# Fitting antibody loops to a bacterial transcriptional regulator

A surface that mixes charged groups with small nonpolar patches poses a chemical problem: an antibody must cover the patches while replacing the water it strips from the polar groups. The target here, a bacterial transcriptional regulator, offers such a site, formed largely by helices and an adjoining loop.

Target sequence: MAEVLSALADPTRRRILDALAAHGEATATVLATELPVSRQAIVKHLGVLDQAGLVAGHRAGREARYRVIPERLGITARWMDRLAADWDTRLSVIKQLAEDPAADTPPAESRASEQPKAP

Starting antibody Fv: VH: QVQLVQSGAEVKKPGASVKVSCKASGYTLTYWFMHWVRQAPGQGLEWMGRINPNEGKAKYAPRLQDRVTMTRDTSTSTVYMELSSLRSEDTAVYYCARQSFGSSLAYWGQGTTVTVSS VL: DVVMTQSPLSLPVTLGQPASISCKSSQSLSNPDIQNYLHWFQQRPGQSPRRLIYKASTRASGVPDRFSGSGSGTDFTLKISRVEAEDVGVYYCMQSIQFPWTFGQGTRLEIK

Structure prediction before any mutation:
Amino acid sequence: MAEVLSALADPTRRRILDALAAHGEATATVLATELPVSRQAIVKHLGVLDQAGLVAGHRAGREARYRVIPERLGITARWMDRLAADWDTRLSVIKQLAEDPAADTPPAESRASEQPKAP
Amino acid sequence: QVQLVQSGAEVKKPGASVKVSCKASGYTLTYWFMHWVRQAPGQGLEWMGRINPNEGKAKYAPRLQDRVTMTRDTSTSTVYMELSSLRSEDTAVYYCARQSFGSSLAYWGQGTTVTVSS
Amino acid sequence: DVVMTQSPLSLPVTLGQPASISCKSSQSLSNPDIQNYLHWFQQRPGQSPRRLIYKASTRASGVPDRFSGSGSGTDFTLKISRVEAEDVGVYYCMQSIQFPWTFGQGTRLEIK
Repeated sequence: MAEVLSALADPTRRRILDALAAHGEATATVLATELPVSRQAIVKHLGVLDQAGLVAGHRAGREARYRVIPERLGITARWMDRLAADWDTRLSVIKQLAEDPAADTPPAESRASEQPKAP
Repeated sequence: QVQLVQSGAEVKKPGASVKVSCKASGYTLTYWFMHWVRQAPGQGLEWMGRINPNEGKAKYAPRLQDRVTMTRDTSTSTVYMELSSLRSEDTAVYYCARQSFGSSLAYWGQGTTVTVSS
Repeated sequence: DVVMTQSPLSLPVTLGQPASISCKSSQSLSNPDIQNYLHWFQQRPGQSPRRLIYKASTRASGVPDRFSGSGSGTDFTLKISRVEAEDVGVYYCMQSIQFPWTFGQGTRLEIK
């Protein structure tokens, strides 16, 4: 999880993922025609993404072609959804305690599932 | 939403220069290449060049290379195209257009009319 | 420079009928890394160009499905399955495989 989040912290790496998704697969040379980033920097970023399991390369001709591996992104997205739901529940309990004069009992830890705020 | 808003119409004499601006909003200017395309009255589209707004470097169409300069100001999210030694055939509408994946031009400014007349 | 040749240059069409526009390039718009860097734009009277199709066949967001693109290599086609009044304008193809990027001459679509 930390490896994926660290890899995604860089805006350039996120744009590389978007470019790969739009192309299906691409080489570093193609990515350099799409983004204002040097080919050398793109190669380094692809290495970081590969190490995090977010892309896979395979050799087809002179250069490796890369594609997005969506499974790790899906796992991370679900973890973030659960984290957000937990905080919605905790904030609802804090709000209720602030509005109820008798509420001196510390709130129970939230369950992940039930009080999302937004529609 | 991505928007490209260009500076207003200009009337110039032959031999002068013109500098057209294109202000980008809805995205970070330095993340995408910006292109300039012009269209003479009743004519087709002519690609003029492309700027890398991250580095400030540009590539120009060979026909215009000696007269065109493209620059940017990242603090105002604006790119500029300057055309010097103006001639009557430079009368055109000038568009900025942002590159998209697949090396296409997904977003276009509203155009800036430049009229060169004596 | 890659020369882009459109035909026809003028295309009168009856409402509700199909239209077809050809674009041919002087060299391939594909190489081992890139497939069909050919794009179609519509320019309605008095407006900026609007992207219709990119990479030969991918319809841009918000473009009606009556527009389709096909072709590869050097020969490309834009089709409108049933022309509507709002389709009046000039259609351009553009290649982006090498600099300078170049456009076709344009095809003026009119309702007869």

Residues are numbered sequentially along each chain. At the start, heavy Gly102, heavy Ser103 and light Tyr37 hydrogen-bond to target Glu34, while heavy Phe33 lies across target Glu34, Leu35 and Pro36.

All structures here are computed, and each binding outcome is a prediction drawn from a modeled interface, with nothing measured. Every mutant is built on and compared with the template, the best design so far.

## 1. Heavy p.Asn52Trp

Heavy p.Asn52Trp is predicted to diminish binding sharply. In the template, this CDR-H2 asparagine rests against target Pro36. The mutant cannot be placed reliably, so its contacts are unknown, but an indole may be too large for the space.

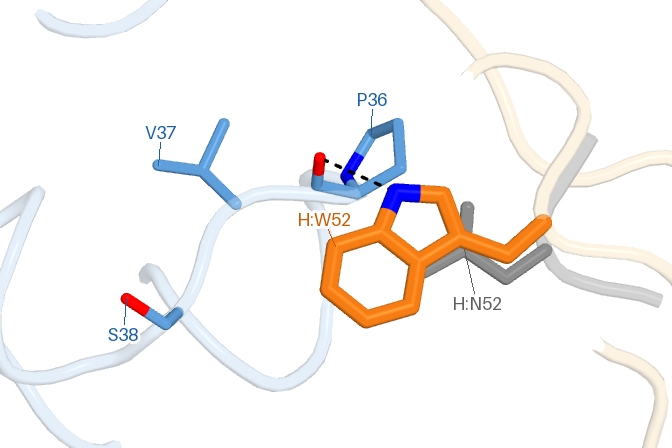
Heavy p.Asn52Trp, with the old side chain in gray, the new one in orange, and target Pro36, Val37 and Ser38 in blue. Throughout, dashed lines are the polar contacts of just the one model drawn; the text goes by what most predictions agree on, which may be fewer bonds.

## 2. Heavy p.Gly102Asn, light p.Asp33Trp and p.Tyr37Asn

Together, these substitutions give a predicted loss. Heavy Asn102 keeps the backbone hydrogen bond to target Glu34, and light Trp33 still meets target Val30 but forfeits the salt bridge to Arg65. Light Asn37 gives up the tyrosine's contacts with target His23 and Glu34, and heavy Ser103 loses its side-chain bond to Glu34. The thinner polar network is a plausible cause.

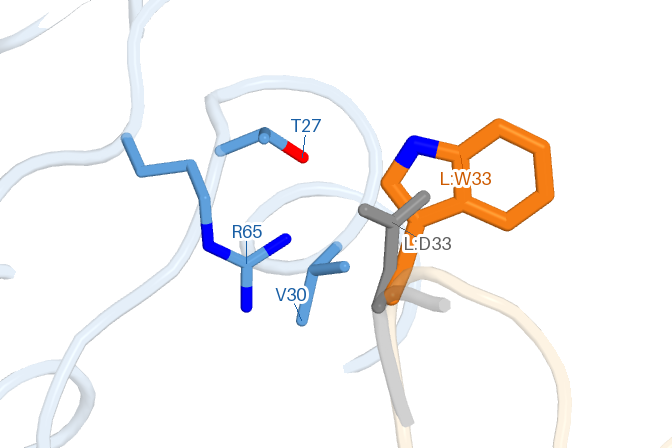
Light p.Asp33Trp near target Thr27, Val30 and Arg65, with the old binder laid onto the new pose.

## 3. Heavy p.Thr30Gln

Predicted binding is essentially unchanged by heavy p.Thr30Gln. Threonine and glutamine alike only graze target Pro36, suggesting that this CDR-H1 position contributes little. The template keeps threonine.

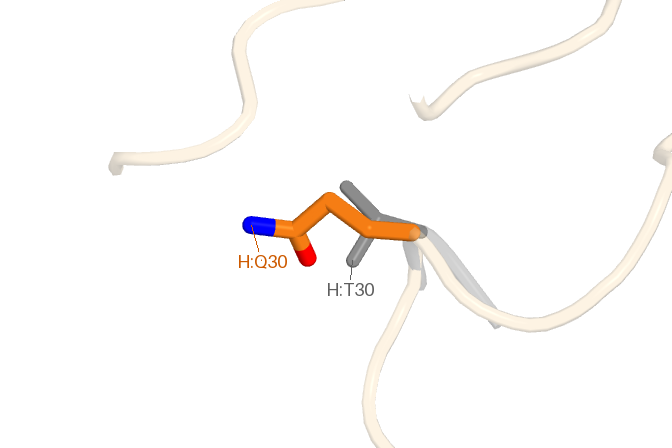
Heavy p.Thr30Gln, with no target residue near enough to draw.

## 4. Heavy p.Tyr31Ser, p.Asn52Phe and p.Gln99Tyr

A large predicted loss follows from this trio. In the template, heavy Tyr31 leans on target Arg15, heavy Asn52 meets target Pro36, and heavy Gln99 hydrogen-bonds to the backbone of target Thr33. No dependable pose emerges for the mutant. An aromatic ring at heavy 52 is again suspect, though its effect cannot be separated from the others.

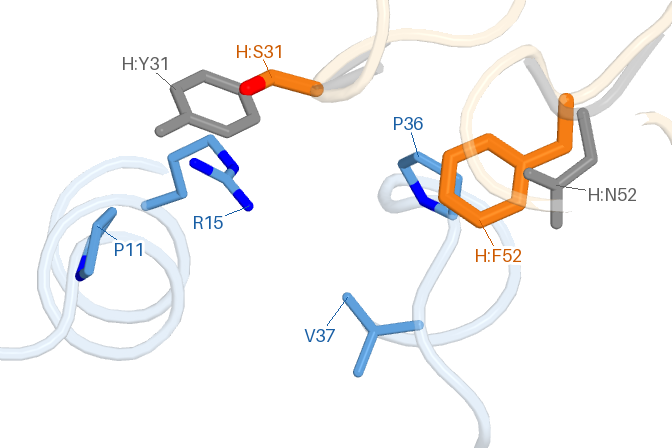
Heavy p.Tyr31Ser and p.Asn52Phe, laid onto the earlier pose near target Pro11, Arg15, Pro36 and Val37.

## 5. Light p.Asp33Trp

On its own, light p.Asp33Trp is predicted to diminish binding. The CDR-L1 aspartate touches target Val30 and pairs with Arg65, whereas tryptophan lies against target Thr27 and Val30 without a salt bridge. A bulky neutral ring seems to suit this charged neighborhood less well than a small acid.

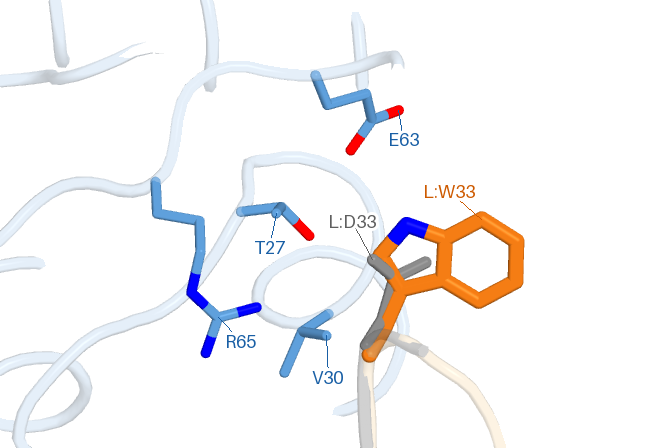
Light p.Asp33Trp beside target Thr27, Val30, Glu63 and Arg65.

## 6. Heavy p.Tyr31Ala and p.Ser100Asp, light p.Asp33Glu

This mutant shows a predicted loss. Heavy Ala31 still reaches target Arg15, but heavy Asp100 loses serine's faint contact with target Glu34, and heavy Ser103 no longer bonds to that glutamate. Light Glu33 stays on target Val30 and exchanges the Arg65 salt bridge for a hydrogen bond to Thr27, close to Glu63. Repulsion between the new carboxylates and the target's own may contribute.

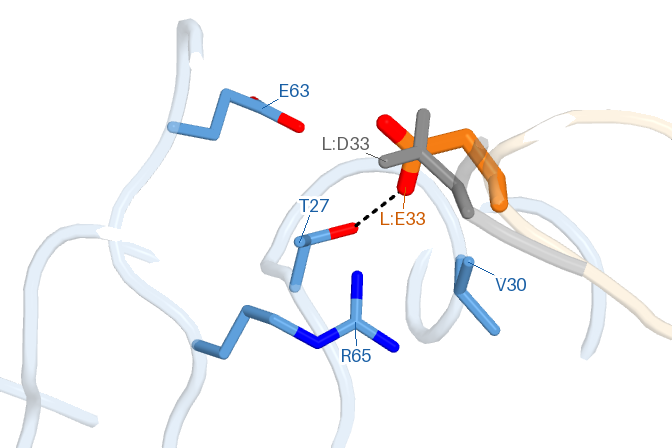
Light p.Asp33Glu among target Thr27, Val30, Glu63 and Arg65.

## 7. Heavy p.Tyr31Asp and p.Phe101Leu, light p.Tyr37Arg

These substitutions leave predicted binding about level. Heavy Asp31 adds a salt bridge to the contact with target Arg15. Light Arg37 replaces the tyrosine's contacts with a salt bridge to target Glu34 and a hydrogen bond to Thr33. Meanwhile, heavy Leu101 covers target Asp18 and Ala19 but no longer Ala22, and heavy Ser103 loses its bonds to target Glu34. The new charge pairs may merely offset what is lost, and none of the substitutions is kept.

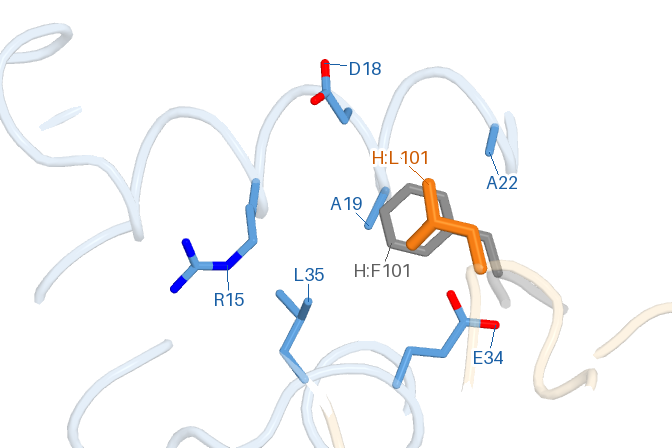
Heavy p.Phe101Leu facing target Asp18, Ala19, Ala22 and Glu34.

## 8. Heavy p.Phe101His

Heavy p.Phe101His brings a predicted loss. The CDR-H3 phenylalanine spans target Asp18, Ala19 and Ala22. Histidine misses Ala22, and the bonds from heavy Ser103 to target Glu34 disappear. The leucine mutant shares these losses, so either its other substitutions compensate or histidine's polarity is an added cost against the alanines.

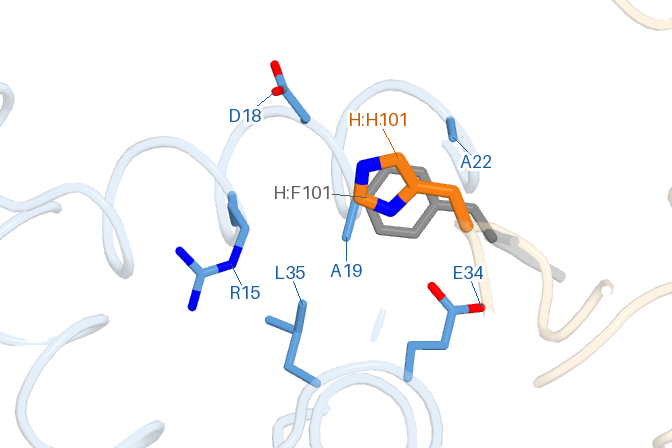
Heavy p.Phe101His facing target Asp18, Ala19, Ala22 and Glu34.

## 9. Heavy p.Tyr31Gly

Heavy p.Tyr31Gly is predicted to boost binding. Tyrosine rests on target Arg15, whereas glycine only brushes Arg15, Leu35 and Pro36, so the contacts do not explain the gain. Removing the ring or freeing the backbone may let CDR-H1 settle more comfortably. This mutant becomes the template.

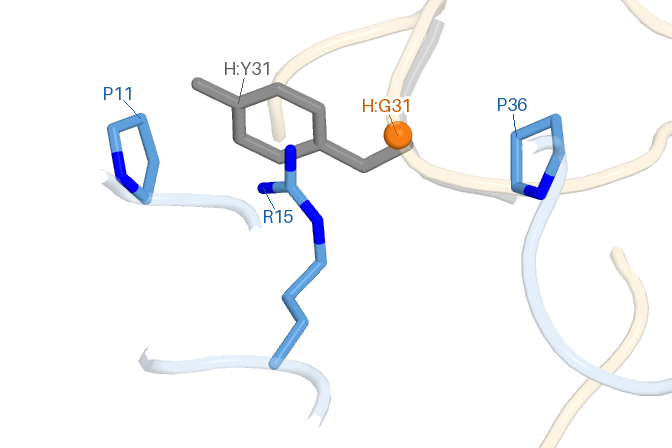
Heavy p.Tyr31Gly near target Pro11, Arg15 and Pro36.

## 10. Heavy p.Gln99Asn

The predicted loss from heavy p.Gln99Asn is large. Glutamine reaches from CDR-H3 to hydrogen-bond with the backbone of target Thr33, while asparagine merely skims Glu34. The amide is the same but sits on a chain one methylene shorter, which suggests that reach matters here.

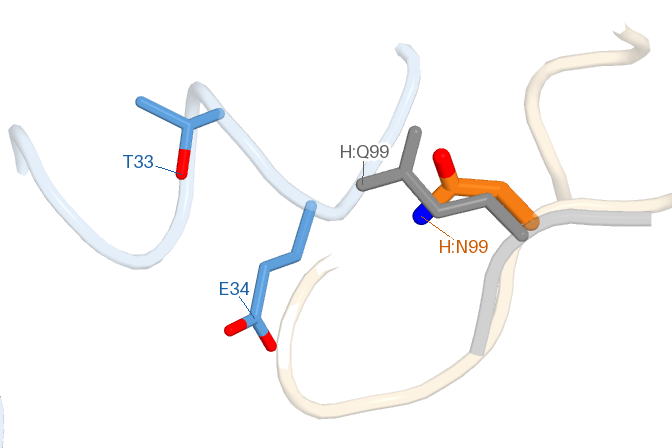
Heavy p.Gln99Asn beside target Thr33 and Glu34.

## 11. Light p.Asp33Glu

Light p.Asp33Glu makes little difference to predicted binding. In this template, the aspartate touches target Val30 and forms its salt bridge with Arg62. Glutamate keeps the Val30 contact, lacks the bridge and approaches target Glu63. A particular salt bridge thus appears dispensable, and tryptophan's earlier cost may reflect its bulk or missing charge. Aspartate stays.

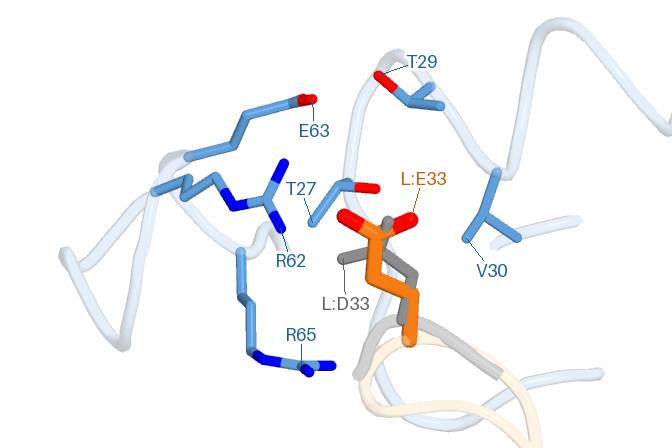
Light p.Asp33Glu among target Val30, Arg62, Glu63 and Arg65.

## 12. Heavy p.Gly31Glu, p.Gln99Asn and p.Ser100Asp

This combination is predicted to diminish binding greatly. Heavy Glu31 settles against target Arg15, and light Lys55 gains packing against target His23. However, heavy Asn99 misses target Thr33, heavy Asp100 has no stable contact, and the backbones of heavy Ser103 and light Pro32 lose their bonds to target Glu34 and Arg65, respectively. Asn99, already costly alone, could account for much of the result.

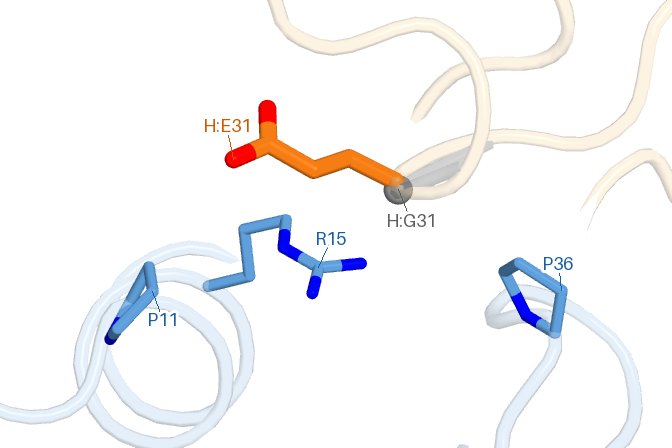
Heavy p.Gly31Glu near target Pro11, Arg15 and Pro36.

## 13. Heavy p.Asn52Val and p.Ser100Lys, light p.Lys55Val

Here the substitutions produce a steep predicted loss. Heavy Val52 still meets target Pro36, and heavy Lys100, like serine, hardly reaches target Glu34. In CDR-L2, light Val55 loses the lysine's hydrogen bond to target His23. That bond alone seems too little to explain so large a drop.

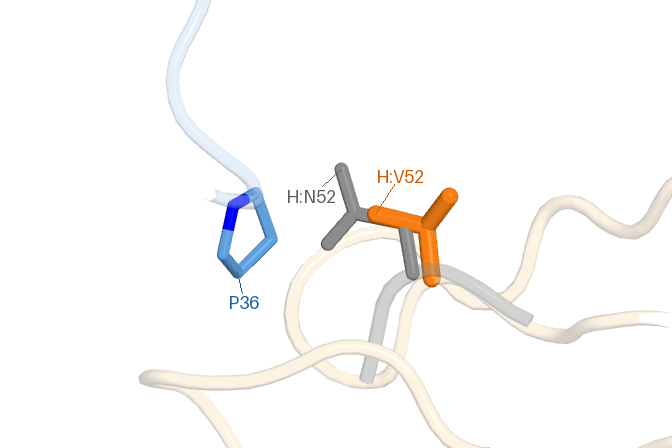
Heavy p.Asn52Val beside target Pro36.

## 14. Heavy p.Gly102Asn

With heavy p.Gly102Asn, predicted binding holds steady. The hydrogen bond to target Glu34 comes from this residue's backbone, which probably explains why it survives a new side chain. Light Lys55 loses its bond to target His23 at no evident net cost. Glycine remains in the template.

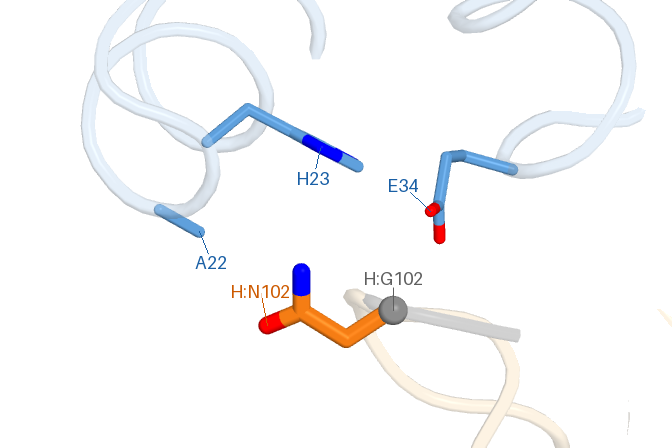
Heavy p.Gly102Asn near target Ala22, His23 and Glu34.

## 15. Heavy p.Gln99His and p.Phe101Ile, light p.Tyr37Phe

Together, these substitutions give a predicted gain. Heavy His99 trades the bond to target Thr33 for packing and a hydrogen bond with Glu34. Light Phe37, lacking the hydroxyl, releases target Glu34 but stays against His23. Heavy Ile101 narrows its contact to target Ala19, and light Lys55 shifts its bond from target His23 to the backbone of Ala22.

Histidine may take over the tyrosine's role as a partner for the glutamate, although no mutant isolates that effect. All three substitutions enter the template.

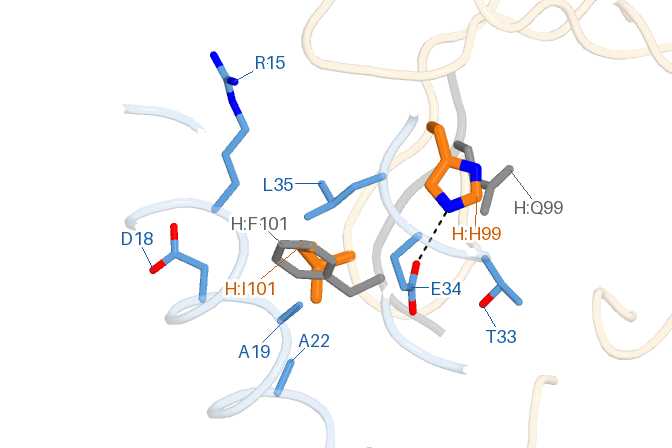
Heavy p.Phe101Ile and p.Gln99His among target Ala19, Ala22, Thr33 and Glu34.

## 16. Heavy p.Thr30Trp, p.Asn54Phe and p.Ser103Thr

This set is predicted to diminish binding severely. In the template, heavy Thr30 grazes target Pro36, heavy Asn54 bonds to that proline's backbone, and heavy Ser103 holds target Glu34. The mutant's placement is too uncertain to assign contacts. Phenylalanine cannot replace an amide's hydrogen bond, and added bulk at any of these positions could crowd the interface.

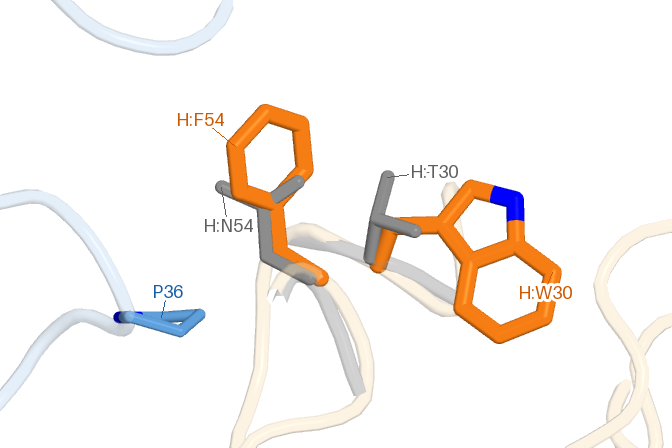
Heavy p.Asn54Phe and p.Thr30Trp, laid onto the earlier pose near target Pro36.

## What the predictions favor

The best design is mutant 15, carrying heavy p.Tyr31Gly, p.Gln99His and p.Phe101Ile with light p.Tyr37Phe. It shows a predicted gain over the starting antibody, and its interface is modeled with moderate confidence.

Final sequence: VH: QVQLVQSGAEVKKPGASVKVSCKASGYTLTGWFMHWVRQAPGQGLEWMGRINPNEGKAKYAPRLQDRVTMTRDTSTSTVYMELSSLRSEDTAVYYCARHSIGSSLAYWGQGTTVTVSS VL: DVVMTQSPLSLPVTLGQPASISCKSSQSLSNPDIQNFLHWFQQRPGQSPRRLIYKASTRASGVPDRFSGSGSGTDFTLKISRVEAEDVGVYYCMQSIQFPWTFGQGTRLEIK

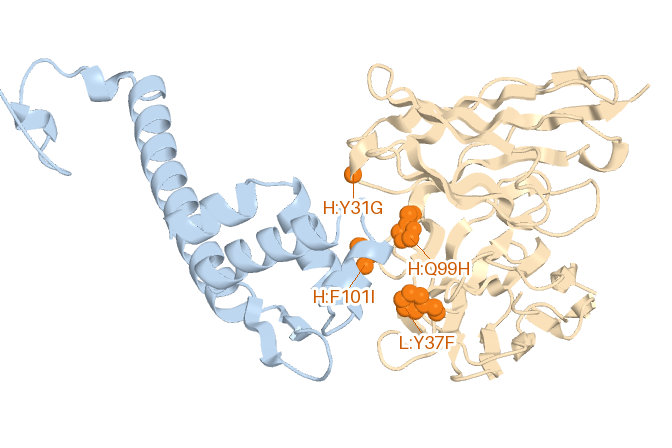
The final complex, with the target in pale blue, the antibody in pale orange and the side chains that differ from the start as orange spheres.

The predictions favor surrounding target Glu34 with hydrogen-bond donors: the backbone of heavy Gly102, the backbone and hydroxyl of heavy Ser103, and a polar side chain with enough reach at heavy 99, here histidine. Nonpolar groups flank this center. Heavy Trp32 and Phe33 cover target Leu35 and its neighbors, heavy Ile101 meets target Ala19, and light Phe37 lies against target His23. Farther out, the models favor glycine at heavy 31, compact asparagines at heavy 52 and 54, an acid at light 33 and a donor such as lysine at light 55.

They disfavor bulky rings at heavy 52 and light 33, a shortened amide at heavy 99 and histidine at heavy 101. Charge at heavy 100 also merits caution, since it appears only in combinations with a predicted loss.